User: The target is a predicted kinase from Micromonospora: MPWASASPETGPHSSPNALLSTRIPAPAGPITVTGVTRLIATRGLPASGKTTFARTLQPSVVRVNRDDLRRMLHGARLFTQWAESQVNTAQRAQVEALLRARVDVCVDDTNLPARTLREWARLAAQHGATFEVHDFTDVPLEECLRRDAARPAEDRVGEEPIRRLHERFLANRPLPLPVPEVTPGRPAAVHPPTGSSGSSTTA

The starting antibody Fv, numbered sequentially along each chain: VH: QVKLVQSGAEVKKPGASVKVSCKASGYTFTNVYTAWVRQAPGQGLEWIGEIYLGSGDTNYAQKFQGRATMTADTSTSTVYMELSSLRSEDTAVYYCARIYLDDPEGAVWGQGTTVTVSS VL: DIQMTQSPSSLSASVGDRVTITCQASQDINIDLNWYQQKPGKAPKLLIYYANNLQSGVPSRFSGSGSGTDYTFTISSLQPEDIATYYCQQEWNLPLTFGGGTKVEIK

Structure prediction before any mutation:
Amino acid sequence: MPWASASPETGPHSSPNALLSTRIPAPAGPITVTGVTRLIATRGLPASGKTTFARTLQPSVVRVNRDDLRRMLHGARLFTQWAESQVNTAQRAQVEALLRARVDVCVDDTNLPARTLREWARLAAQHGATFEVHDFTDVPLEECLRRDAARPAEDRVGEEPIRRLHERFLANRPLPLPVPEVTPGRPAAVHPPTGSSGSSTTA
Amino acid sequence: QVKLVQSGAEVKKPGASVKVSCKASGYTFTNVYTAWVRQAPGQGLEWIGEIYLGSGDTNYAQKFQGRATMTADTSTSTVYMELSSLRSEDTAVYYCARIYLDDPEGAVWGQGTTVTVSS
Amino acid sequence: DIQMTQSPSSLSASVGDRVTITCQASQDINIDLNWYQQKPGKAPKLLIYYANNLQSGVPSRFSGSGSGTDYTFTISSLQPEDIATYYCQQEWNLPLTFGGGTKVEIK
């Protein structure tokens, strides 16, 4: 029988190796976590090290990944326009729901287009979360190709798709890629939620 | 291939409103941005704003904030743009378009809707 | 708002001439720039995306180049069907903004 992790409420520390209780205590209140929720986006080519980084943050930072959604939703990575549309819908809903629940999230995808990062930053701001980018765009193309080829076949992206992403988003650009500003065209008519130090973005 | 089909031409008086529709025919995604762009006679292109079909989230150019309202009906793959308090300078061809770099293969424009505002 | 200054506003050239149009952004737009062709009475058509990528089905005589704030669109050998107005457009920041257009005519 596993022993309950019933620590007294008087100590500043918890028992990380505590045995599972046969009863789960009721929550102490709305939120007992003291930090600001984080939304982290990895950015880079396939096989640039993004997933390795994202996995070092688990389990406390939940990983959301488009390839996993493709397999879960459609049983395969279809890459058709209709299938990708459904993946995008599911991904956005998943990230938003987790942030609303005050769960730290890592969006582990290529996140190469400027629009993609603007949308993640906006979503984080809407939920009082910080937004940060962990950038892998300066990993050389040939290194990404080598690493991808060494992957198990079911995880391999392939040389042609990786070269196309590089040509489209990275070739002839200063690296690592700059992060675009949050959309400046919207008036700052509403103050930031909850007691932030009154920063507002001028258009 | 996806086509964007817009509602027909409109003639309005100053102070009225106009609502233009943009329906995607063929298979359409619910998770795409549709932009609205207008072109006054003899003039260049002006971005009014955009709407995300799947959620209805919008972004407007500051010039149109408060006058333009975009809505979406995901069940019919249709977006709408309403422009209120019309003036003669709102006379233009109004386009809906998917113009974003995420999917350049999906770049497509509607045929345009002529809106004429005259007293 | 990012202002796009396009020049010239119009030009005339002979069939077979090389045509060059420039576009300058008021800030670095990191090659997030499109070029459109608009023929009279028609909607714009995308020709070039990310400054130098040719859209599928677009003839190879069209090309683009540039980085930072300065971008160039080239028609290597002007054809009669290329009579149109050409626009640059940035997608780095909202609001999306267009250049003023360049009307291209045949002499």

Model: All structures and effects on binding here are a prediction model's estimates, not measurements.

User: VH E50Y with VL W92K: good idea or bad idea for binding?

Model: Bad idea; predicted binding drops sharply. In the parent, VH E50 in CDR-H2 forms a salt bridge with target R115, and VL W92 in CDR-L3 rests against target A114, P178, V179 and P180. The mutations remove a complementary charge and a broad nonpolar surface together. The variant cannot be placed reliably, so its contacts are unknown.

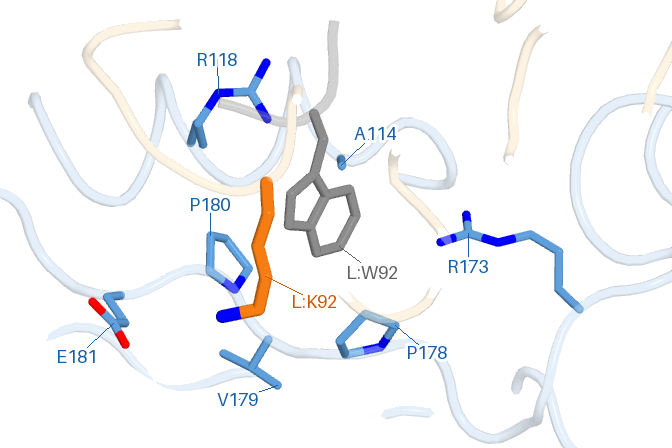
VL W92K near target R118 and P178 to P180, with the old side chain gray, the new one orange and target residues blue. In every panel, a dashed line is a polar contact in that particular model; the text counts only contacts that most of the models share.

User: Rank VL Y49M plus VL L94E against the parent: which binds more strongly?

Model: The variant is predicted to be stronger and becomes the parent. VL L94 in CDR-L3 only grazes an arginine-rich patch, whereas glutamate forms salt bridges with target R118 and R122. The framework mutation, VL Y49M, gives up a faint contact with target R168. Charge pairing is the likelier source of the gain, though neither mutation is tested alone.

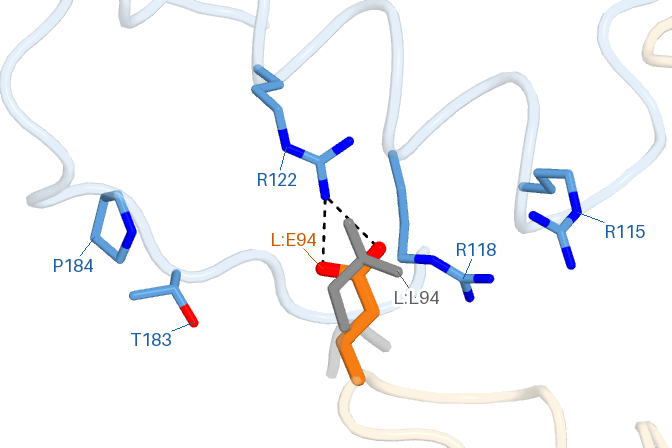
VL L94E with target R115, R118 and R122.

User: What happens to binding when the antibody carries VL N30E and VL D32S?

Model: It probably deteriorates a great deal. In CDR-L1, VL E30 trades a backbone hydrogen bond to target R173 for a salt bridge, while VL position 32 skims target A114 either way. However, the antibody repositions, and VL E94 loses its salt bridge to target R118. The new charge pair may not repay that disturbance.

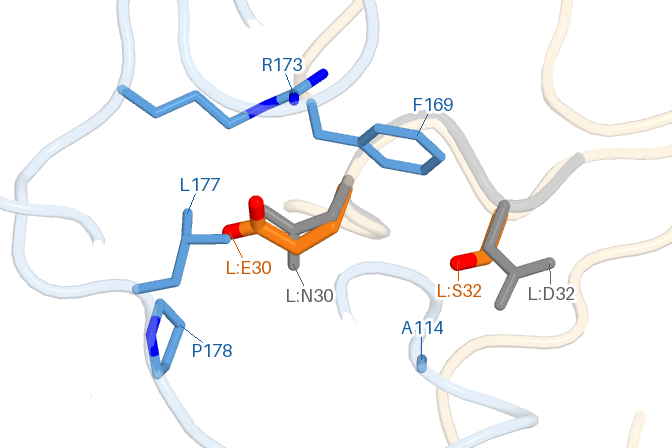
VL N30E and D32S near target A114, R173 and P178, with the old binder laid onto the new pose.

User: Is VH Y33E a good idea?

Model: No, predicted affinity falls. The CDR-H1 tyrosine lies against both R115 and E119 of the target. Glutamate forms a salt bridge with the first but brings negative charge close to the second. This mixed-charge patch seems to suit a neutral aromatic ring better.

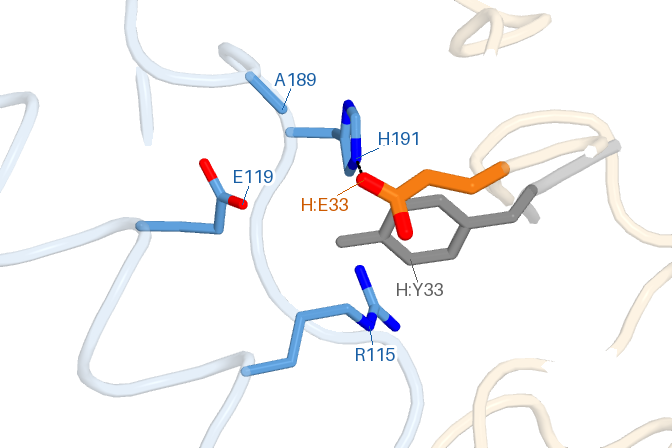
VH Y33E with target R115 and E119.

User: Which binds better, the parent or VL Y50L with VL L96A?

Model: The parent, by prediction. Leucine at VL 50 in CDR-L2 keeps the tyrosine's contacts with target R168 and F169, while alanine at VL 96 in CDR-L3 loses a light touch on target R118. VL E94 also loses its bridge to that arginine. Smaller side chains may support this region less well.

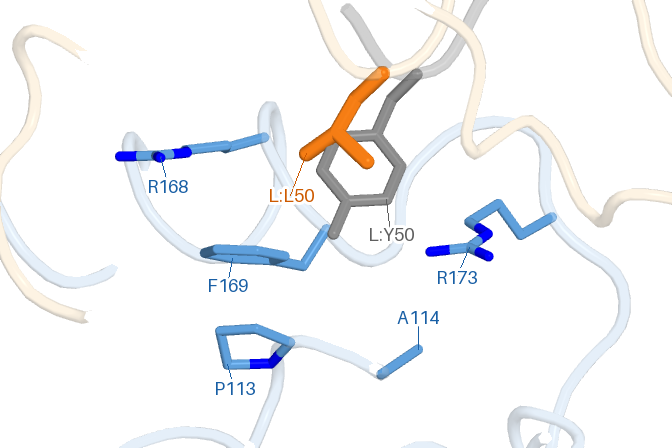
VL Y50L with target R168 and F169.

User: What do VH D57T and VL N30R do to binding?

Model: They probably weaken it. VH D57 in CDR-H2 has a salt bridge with target R92, which threonine only brushes. VL R30 stays against target P178 but loses the backbone hydrogen bond to target R173. Either loss could contribute.

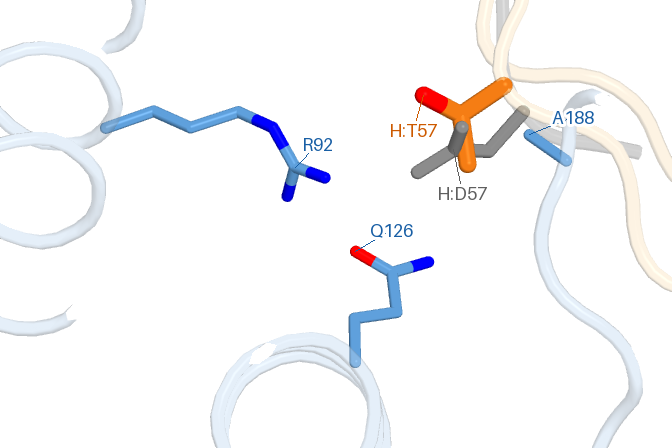
VH D57T with target R92, Q126 and A188.

User: VH E50D with VL L96I: good idea or bad?

Model: Bad; modelled binding drops. The shorter acid at VH 50 still pairs with target R115, and VL I96 loses the leucine's marginal contact with target R118. The antibody sits differently, but these small contact changes do not clearly explain the decline.

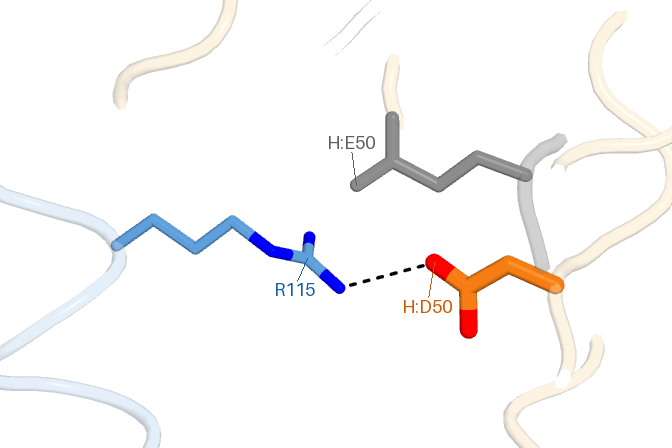
VH E50D with target R115.

User: How does VH G54L rank against the parent?

Model: The variant appears stronger in the prediction and is carried forward. The CDR-H2 glycine has no lasting contact, while leucine settles against target N88 and R92, plausibly covering the nonpolar stretches of their side chains. As the antibody adjusts, VH Y52 also meets target E119 and VH L101 meets target T116. Here the gain belongs to a single mutation.

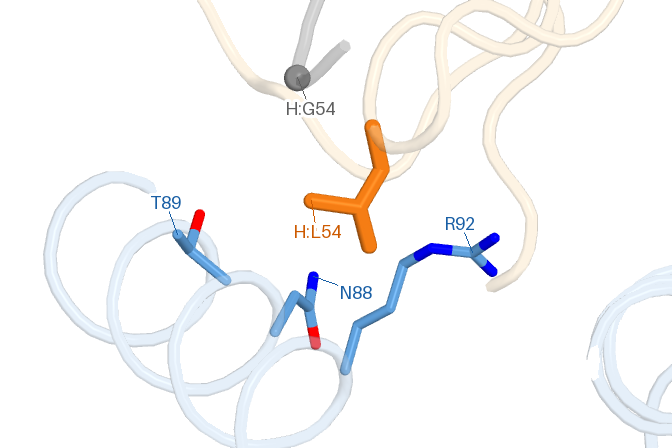
VH G54L with target N88, T89 and R92.

User: What happens with VH Y27D?

Model: Binding probably stays level, and the parent is kept. The CDR-H1 tyrosine leans on target W82, whereas aspartate only skirts target Q81. A new hydrogen bond from VH T30 to target N88 may compensate, or the ring may contribute little.

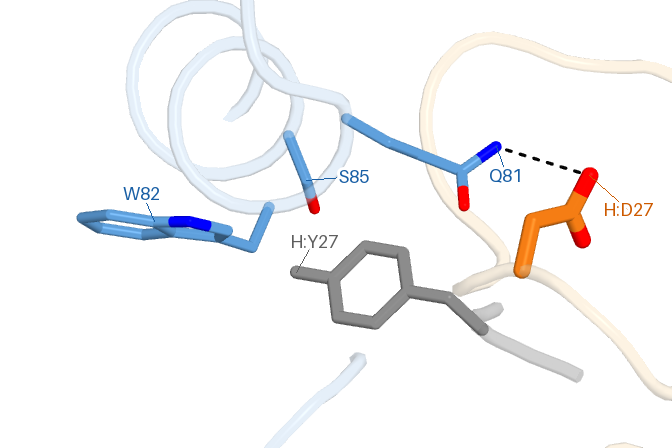
VH Y27D with target Q81, W82 and S85.

User: Is it a good idea to combine VH L54Q and VL W92V?

Model: No, predicted binding falls steeply. VH Q54 gives up the leucine's contacts with target N88 and R92. VL V92 hardly reaches target P180, whereas tryptophan spans target P178 to P180. Two nonpolar contact areas shrink at once, and their separate costs are unknown.

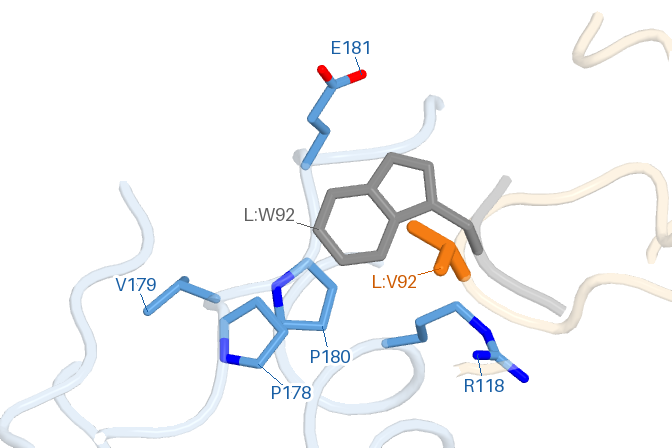
VL W92V with target R118 and P178 to P180.

User: Rank VH T30N plus VH D57S against the parent.

Model: The variant is expected to bind more strongly and becomes the parent. In CDR-H1, VH T30 has a hydrogen bond to target S85; asparagine bonds to that residue's backbone and to target N88 and T89. VH D57 by now sits near target E119 and has no salt bridge with target R92. Serine removes that likely repulsion, at the cost of a hydrogen bond to target Q126. Both mutations could help.

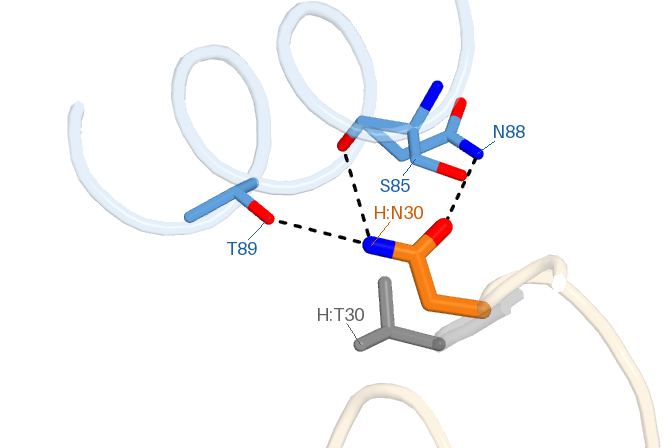
VH T30N with target S85, N88 and T89.

User: What happens to binding with VH S57N and VL W92R?

Model: It probably holds steady, so the parent stays. Where VH S57 makes only glancing contacts, asparagine hydrogen-bonds to target E119 and Q126. VL R92 keeps the backbone hydrogen bond to target R118 and the contact with target P178, and bonds to the backbone of target V179, but loses target P180. Tryptophan thus looks replaceable here, although VH N57 may be masking a cost.

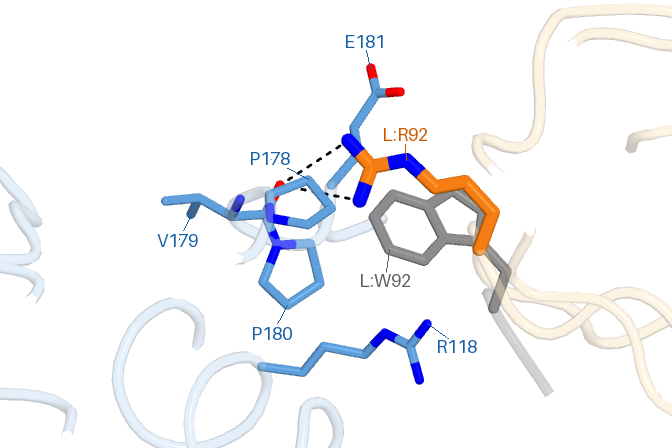
VL W92R with target R118 and P178 to P180.

User: VH S57D with VL Q55G: good idea or bad?

Model: Bad; computed binding drops heavily. VH D57 forms a salt bridge with target R92 but returns negative charge beside target E119. VL 55 in CDR-L2 has no stable target contact as either residue, though glycine might loosen the loop. VH P104 also loses contact with target F169. The aspartate cannot be blamed alone.

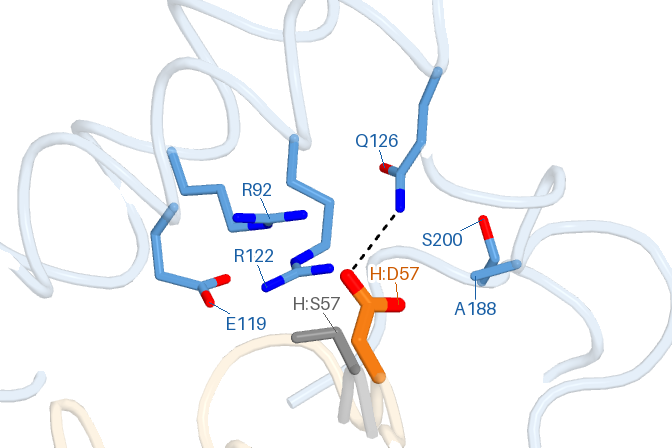
VH S57D with target R92, E119, R122 and Q126.

User: Which is stronger, the parent or VH Y33V with VH S55Y?

Model: The parent, by a wide predicted margin. VH V33 still touches target R115 but loses the tyrosine's contact and hydrogen bond with target E119. In CDR-H2, VH Y55 keeps the serine's contact with target R92 and extends to target E119, apparently without making up the loss. This fits the earlier sign that VH Y33 matters, though the added bulk could also hurt.

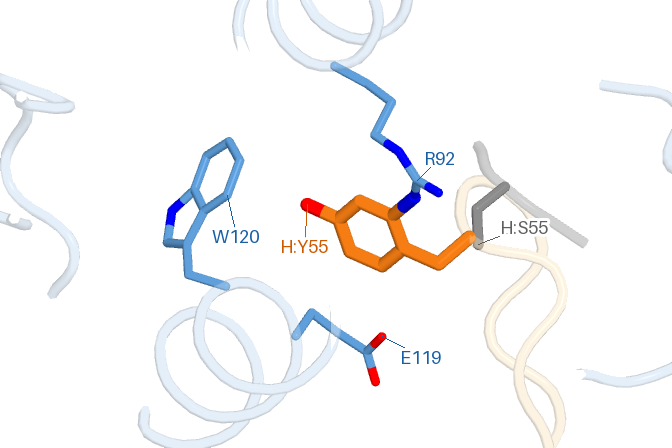
VH S55Y with target R92, E119 and W120.

User: Which design is best overall, and what does this target want from a binder?

Model: The best carries VH T30N, G54L and D57S with VL Y49M and L94E. Its modelled interface is confident, and it is predicted to bind far better than the start: VH: QVKLVQSGAEVKKPGASVKVSCKASGYTFNNVYTAWVRQAPGQGLEWIGEIYLLSGSTNYAQKFQGRATMTADTSTSTVYMELSSLRSEDTAVYYCARIYLDDPEGAVWGQGTTVTVSS VL: DIQMTQSPSSLSASVGDRVTITCQASQDINIDLNWYQQKPGKAPKLLIMYANNLQSGVPSRFSGSGSGTDYTFTISSLQPEDIATYYCQQEWNEPLTFGGGTKVEIK

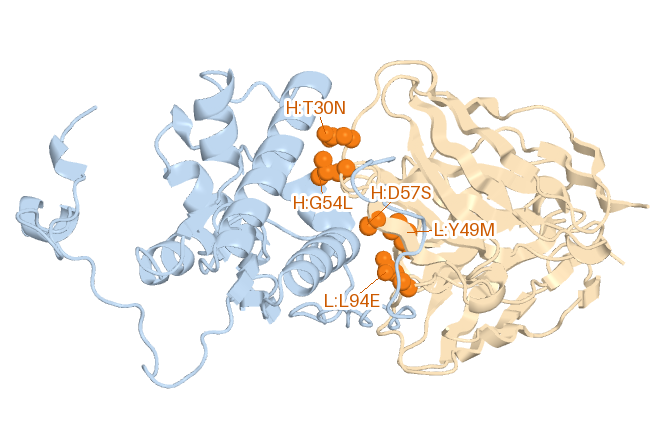
The final complex, with the target pale blue, the binder pale orange and side chains that differ from the start as orange spheres.

The predictions favor acids facing the target's helical arginines: VH E50 and VL E91 at R115, and VL E94 at R122. Beside target E119 they lean toward neutral residues, with tyrosine at VH 33 and serine or perhaps asparagine at VH 57. Along the helix bearing target S85 to R92, they favor a hydrogen-bonding amide at VH 30 and a nonpolar leucine at VH 54. The target's P178 to P180 loop appears to suit a large side chain at VL 92, either tryptophan or, with VH N57, arginine.

They argue against replacing VH Y33, putting an acid at VH 57 in the final design, or disturbing the contacts of VL E94. Changes at VH 50, VL 30 and VL 96 also accompany predicted losses, though always paired with another mutation. An extra salt bridge is no guarantee of better predicted binding when it lands beside a like charge or displaces other contacts.